The target is pericyclase pydY, with the sequence: MATPGNVTFKNTHDSWGMNWGLCDSSEQMLTMQGMPWIMRKLASWISVTVVIKTWTDPETGETRFLLQHNPPMGLPGMSEERALDYVPDELTVPNLGKLRVRTRWGTAKELDQLDKYLARGLEKGPHSMIHMMTEHLDIDAVTHQIFGYEEIDGTRYHVRRIVVRKGHEVARLRLVYNYLGPRAG

The starting minibinder is: MTDQEQLRAIAEELIEDGETYEDAAYELGKFPLDSSFGSFDFSIWFSAGELLKKLLDIIEELENQ

Predicted structure:
Amino acid sequence: MATPGNVTFKNTHDSWGMNWGLCDSSEQMLTMQGMPWIMRKLASWISVTVVIKTWTDPETGETRFLLQHNPPMGLPGMSEERALDYVPDELTVPNLGKLRVRTRWGTAKELDQLDKYLARGLEKGPHSMIHMMTEHLDIDAVTHQIFGYEEIDGTRYHVRRIVVRKGHEVARLRLVYNYLGPRAG
Amino acid sequence: MTDQEQLRAIAEELIEDGETYEDAAYELGKFPLDSSFGSFDFSIWFSAGELLKKLLDIIEELENQ
Repeated sequence: MATPGNVTFKNTHDSWGMNWGLCDSSEQMLTMQGMPWIMRKLASWISVTVVIKTWTDPETGETRFLLQHNPPMGLPGMSEERALDYVPDELTVPNLGKLRVRTRWGTAKELDQLDKYLARGLEKGPHSMIHMMTEHLDIDAVTHQIFGYEEIDGTRYHVRRIVVRKGHEVARLRLVYNYLGPRAG
Repeated sequence: MTDQEQLRAIAEELIEDGETYEDAAYELGKFPLDSSFGSFDFSIWFSAGELLKKLLDIIEELENQ
């Protein structure tokens, strides 16, 4: 189902599901991030429901970004909330090590300077792109993930354009999501 | 279809594809997954690990029939 034209990241509370037919393979990205082959194979069966909520923090005036991934089959999901201020948020995960995450509004100029793939084909304008940068500190890798909207064959989708860099290796992929509607409450 | 029925169907497909309990258990034993954290790319890690644990139980059950 197409994402309605009035849905952006300015003030949303909506959900999406993966469009497997339009997604690029995540195999190279997951390999570079250290995922074992059996887990990569199983990840191809996991279809998450993504919930995105954005609102303005009344105290700071910054946009806050809530991202939830809800997998099926009673599998554990996750929820994360960050301000779009590009301030690093460090966390340590057992067996994966230290991560440093930064999130901000994306602009075509800034994203093109990082890698021209990131903003390619994405809808431009205020509140149209969110840039999440993850440093994988223990393996010296960086993941750039752009949340955006893209028209593919006349249909407007939510997409993620992702670039992973580790040493001289680079992976570039696009994930495409079908709109599932607004979330109540 | 229940979550258990879906998991069983996946396990049966893995057996049909030639995957074995021993190969999957070996890979799982390298990566214990016991916490949540804050990145989409890492939710795939935890969900895949939990899925594998559930599938190994079902595969073992099927192989013991």

Every structure and binding change described here is a computer's prediction, and none has been measured.

## Mutant 1: positions 3 and 13

The binder's first helix takes two replacements, D to N at position 3 and E to D at position 13. D3 rests against target M73 and hydrogen-bonds to the backbone of target G74, while E13 lies against target W45.

Predicted target engagement falls below that of the starting design, which remains the baseline. The mutant cannot be placed reliably on the target. Removing one charge or shortening the reach of another could be responsible.

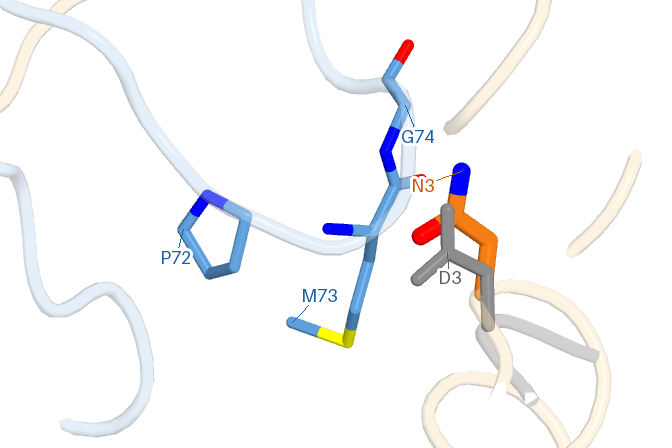
D to N at position 3, overlaid on the baseline pose near target M73 and G74, with the old side chain gray, the new one orange and target residues blue. Dashes in these pictures mark polar contacts in a single prediction; the text goes by what most predictions agree on, which may be fewer bonds.

## Mutant 2: position 45

The replacement is W to M at position 45, in the binder's third helix. This tryptophan, distinct from the target's own W45, touches target G34, M35, P36 and L96.

Predicted binding trails the baseline, and no dependable pose emerges. Methionine is hydrophobic too, but its thin, flexible chain probably cannot stand in for a broad, rigid ring system.

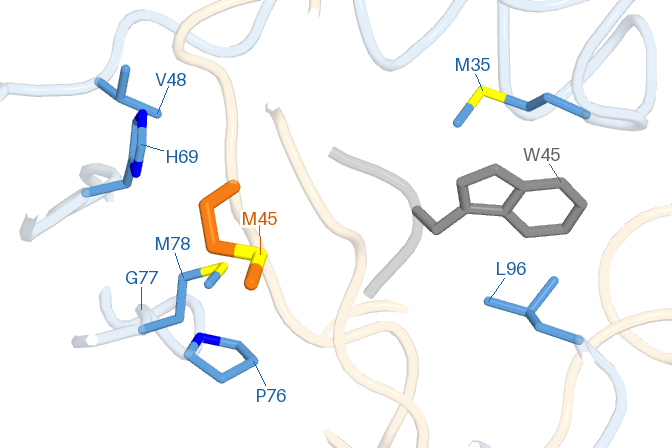
W to M at position 45, overlaid on the baseline pose with target residues including M35 and L96.

## Mutant 3: positions 13 and 55

This mutant combines E to S at position 13 with L to R at position 55. Binder E13 contacts target W45, and L55, in the third helix, contacts target L42.

Modelled binding deteriorates, leaving the pose uncertain. Serine may be too short to reach its partner, or arginine's charge may sit poorly beside a leucine.

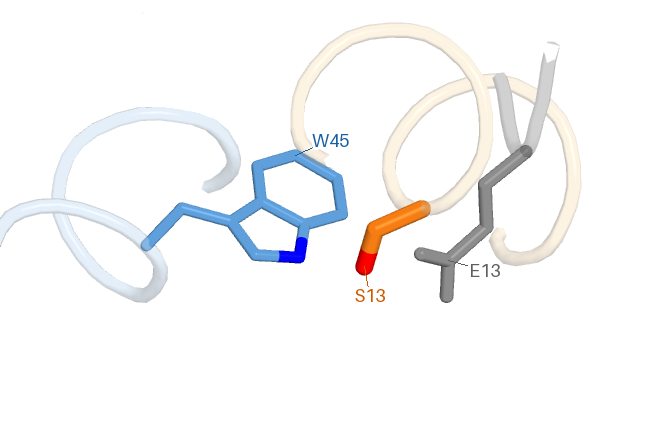
E to S at position 13, overlaid on the baseline pose beside target W45.

## Mutant 4: position 45

W to N at position 45 puts a small amide in place of the binder rings that cover target G34, M35, P36 and L96.

The replacement is predicted to be detrimental, and the mutant finds no convincing placement. As with methionine, the loss of a wide packing surface is the likely cost.

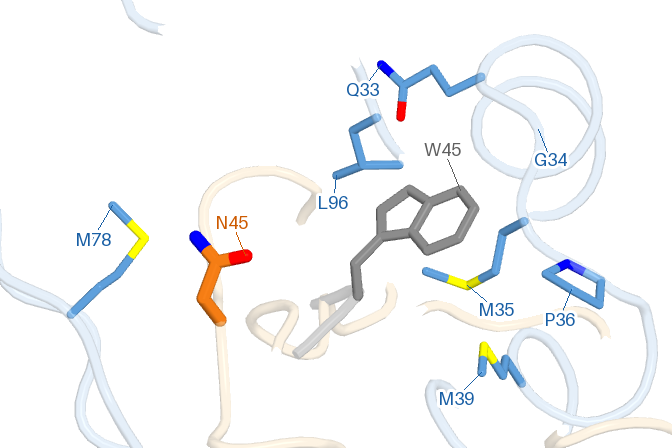
W to N at position 45, overlaid on the baseline pose near target G34, M35, P36 and L96.

## Mutant 5: positions 7 and 52

Two binder leucines change, through L to R at position 7 and L to V at position 52. They touch target M73 and L42, respectively.

The pair underperforms the baseline in the prediction, with no trustworthy pose to inspect. Either could weaken a hydrophobic contact, arginine by adding charge and valine by being shorter and less suited to a helix.

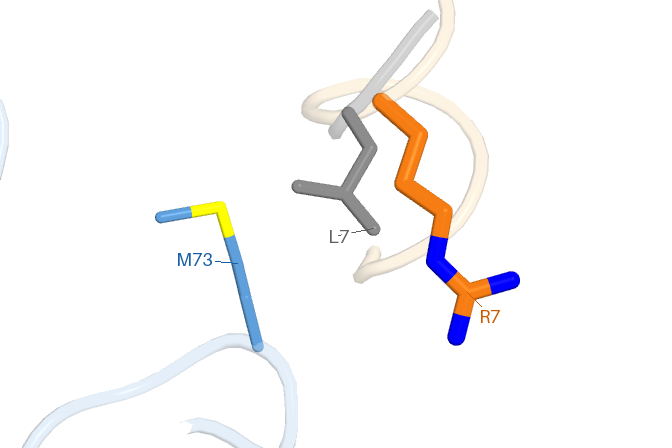
L to R at position 7, overlaid on the baseline pose beside target M73.

## Mutant 6: positions 32 and 55

P to N at position 32 comes with L to A at position 55. P32, in a binder loop, only grazes target N95, while L55 leans on target L42.

This mutant shows greatly improved predicted binding and becomes the baseline. N32 meets target P94, and A55 makes no lasting contact. Elsewhere, binder E13 gains a salt bridge to target K41, while binder L14 loses its contacts with target K41 and W45. Freeing the loop from proline or trimming position 55 may let the binder settle differently, but their contributions cannot be separated.

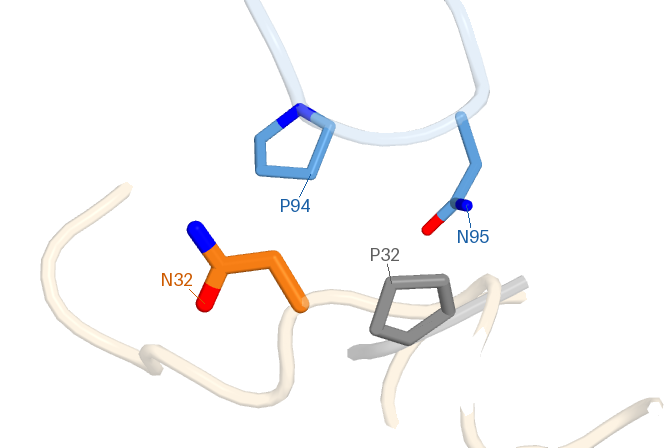
P to N at position 32, with target P94 and N95.

## Mutant 7: positions 3 and 52

D to N at position 3 returns, now with L to F at position 52. In the baseline, D3 touches target M73 and L52 touches target L42.

The predicted effect is reduced engagement. N3 keeps its contact and F52 adds target I38, but binder E27 loses I38 and binder K30 loses a backbone hydrogen bond to target N95. The larger ring may gain its contact by displacing a neighbor.

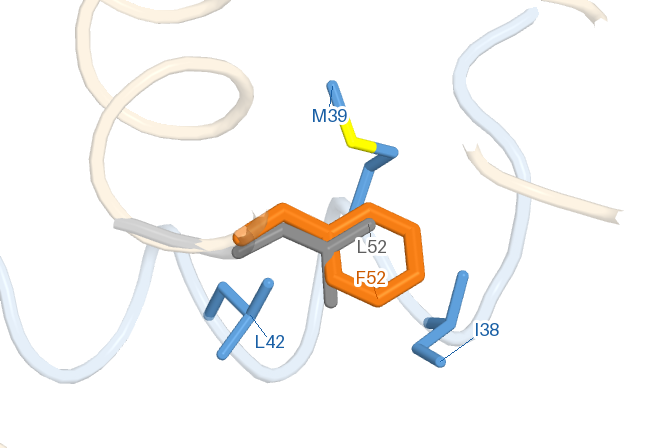
L to F at position 52, with target I38, M39 and L42.

## Mutant 8: position 6

Q to R at position 6 changes a first-helix residue that lies against target M73.

Predicted binding resembles the baseline's, so glutamine stays. R6 still touches M73, and a few contacts shift elsewhere. Both side chains have a nonpolar stem, which may be all this contact needs.

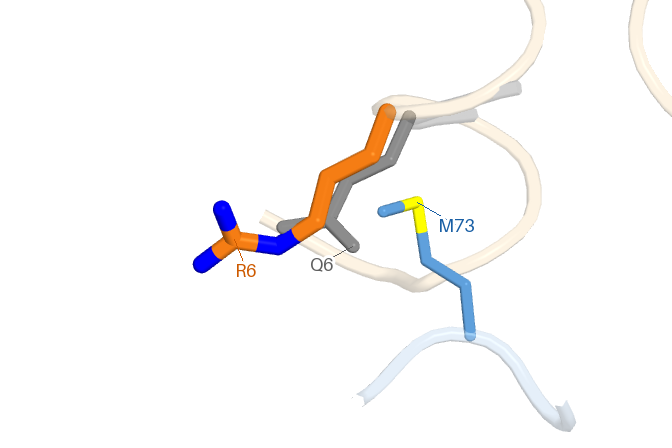
Q to R at position 6, with target M73.

## Mutant 9: positions 13 and 51

The replacements are E to Q at position 13 and L to I at position 51. Binder E13 forms a salt bridge with target K41 and a hydrogen bond with target W45. Binder L51 nestles among target L42, I46, M73 and L75.

Computed binding worsens relative to the baseline. I51 keeps the same partners, whereas Q13 no longer holds on to the target. The missing negative charge is a plausible cause, though isoleucine's different branching may also matter.

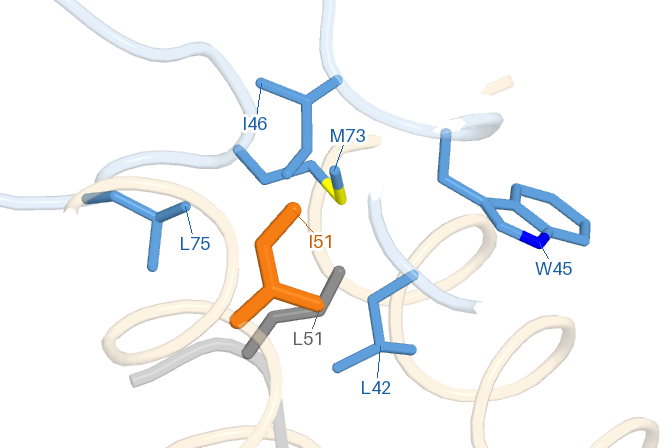
L to I at position 51, with target L42, W45, I46, M73 and L75.

## Mutant 10: position 30

K to A at position 30 shortens a residue in the binder's second helix that has a backbone hydrogen bond with target N95.

The replacement is expected to be highly detrimental, and no reliable pose results. The contacts do not explain this, since alanine has the same backbone groups.

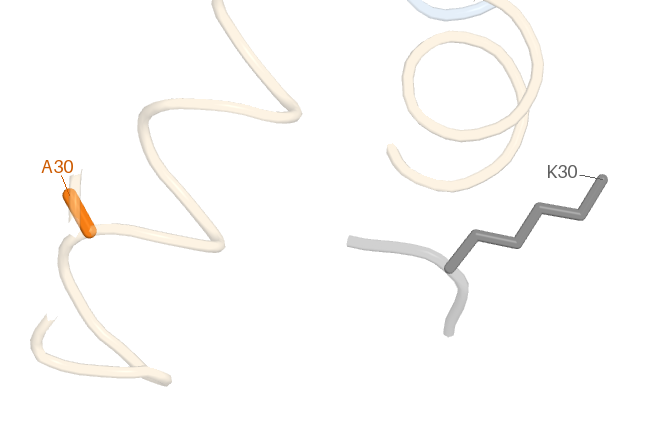
K to A at position 30, overlaid on the baseline pose, with no target residue close enough to draw.

## Mutant 11: positions 45 and 54

W to Y at position 45 is paired with K to R at position 54. Binder W45 now contacts target Q33, G34, M35, N95 and L96, while K54 lies against target L75.

The mutant falls far short of the baseline in predicted binding, and its placement is unresolved. Arginine may contribute, but the methionine and asparagine results suggest that tyrosine, too, lacks the surface tryptophan supplies.

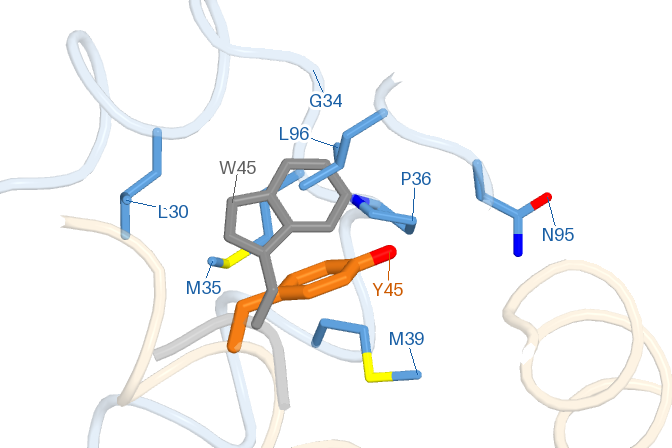
W to Y at position 45, with target residues including G34, M35, N95 and L96.

## Mutant 12: position 41

D to G at position 41 removes a side chain in the binder's third helix that touches and hydrogen-bonds to target T134.

The mutant shows sharply reduced predicted binding and has no well-defined pose. Glycine cannot make that side-chain bond, and its flexibility may also loosen the helix.

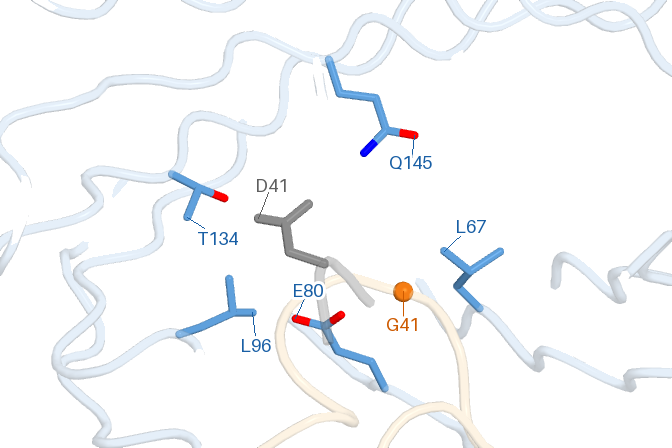
D to G at position 41, overlaid on the baseline pose with target residues including T134 and Q145.

## Mutant 13: position 19

E to A at position 19 alters a binder loop residue that touches target I38.

Predicted engagement improves, making this the new baseline. A19 contacts both W37 and I38 on the target. Nearby, binder L14 picks up target K41 and L42, and binder A9 reaches target W45. A small nonpolar group probably suits this hydrophobic patch better than a carboxylate does.

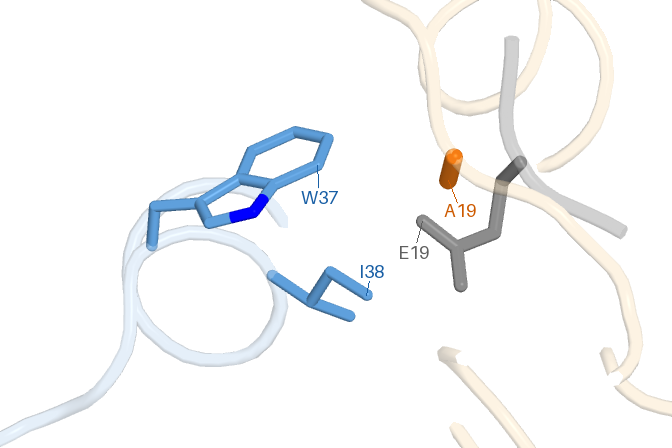
E to A at position 19, with target W37 and I38.

## Mutant 14: positions 47 and 55

The third helix takes S to F at position 47 and A to V at position 55. Binder S47 touches only target I46, and A55 has no steady partner.

Predicted binding surpasses the baseline, and both replacements carry forward. F47 spreads across target I46, V48, H69, P71, G77 and M78, while V55 just brushes target L42. The ring seems to fill a largely nonpolar space that serine leaves open, although it is not tested alone.

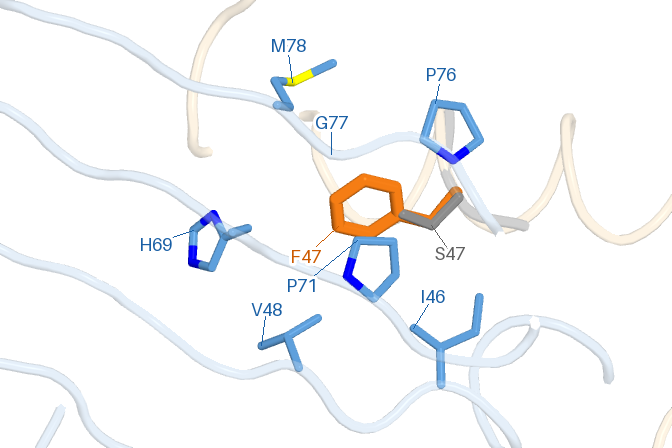
S to F at position 47, with target I46, V48, H69, P71, P76, G77 and M78.

## Mutant 15: positions 31 and 40

F to Y at position 31 accompanies F to L at position 40. Binder F31 skims target M39 and N95 from a loop. Binder F40 contacts target L67, H69, E80, M132 and F147, and its backbone hydrogen-bonds to E80.

The pair roughly matches the baseline in predicted binding and is not kept. Y31 settles against M39, while L40 retains L67, E80 and the hydrogen bond. A gain at one site may offset a loss at the other, or neither may matter much.

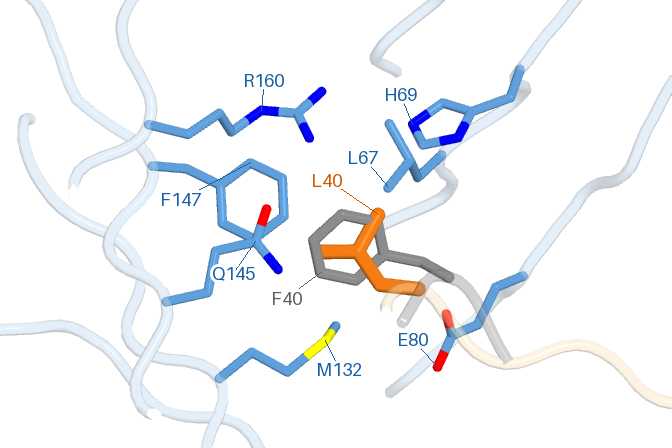
F to L at position 40, with target residues including L67, H69, E80, M132 and F147.

## What the target wants

The best design is mutant 14, with far better predicted binding than the start. It carries A19, N32, F47 and V55, and its sequence is: MTDQEQLRAIAEELIEDGATYEDAAYELGKFNLDSSFGSFDFSIWFFAGELLKKVLDIIEELENQ

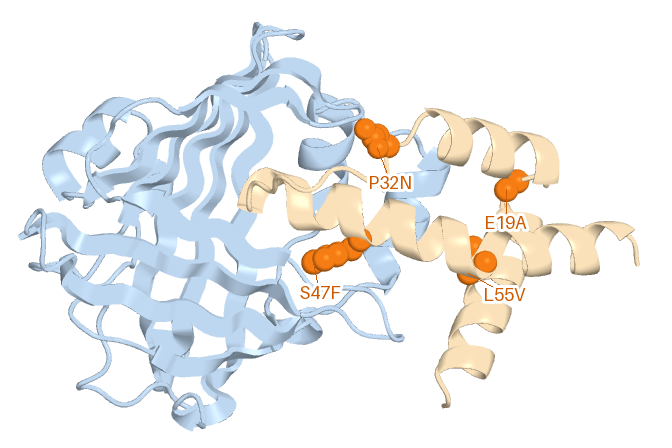
The final complex, with the target pale blue, the binder pale orange and side chains that differ from the start as orange spheres.

The predictions favor a binder whose third helix presents large hydrophobic side chains. The clearest case is tryptophan at position 45, against target Q33 through M35, N95 and L96. Phenylalanine at 47 fits beside target V48 and H69, and leucines at 51 and 52 cover target L42, though the evidence for these three comes from paired replacements. Phenylalanine at 40 packs broadly, but leucine is tolerated there alongside binder Y31.

Around this core, the favored binder has aspartate at 41 to hydrogen-bond with target T134 and Q145, glutamate at 13 to pair with target K41, and alanine at 19 against target W37 and I38. Asparagine at 32 is favored together with a small nonpolar residue at 55, while position 6 accepts glutamine or arginine.

The predictions argue against smaller side chains at binder position 45, glycine at 41 and, for reasons the contacts leave open, alanine at 30. More tentatively, they discourage shortening or neutralizing binder E13, resizing binder L52, or placing arginine at 7 or 55, next to the target's hydrophobic M73 and L42.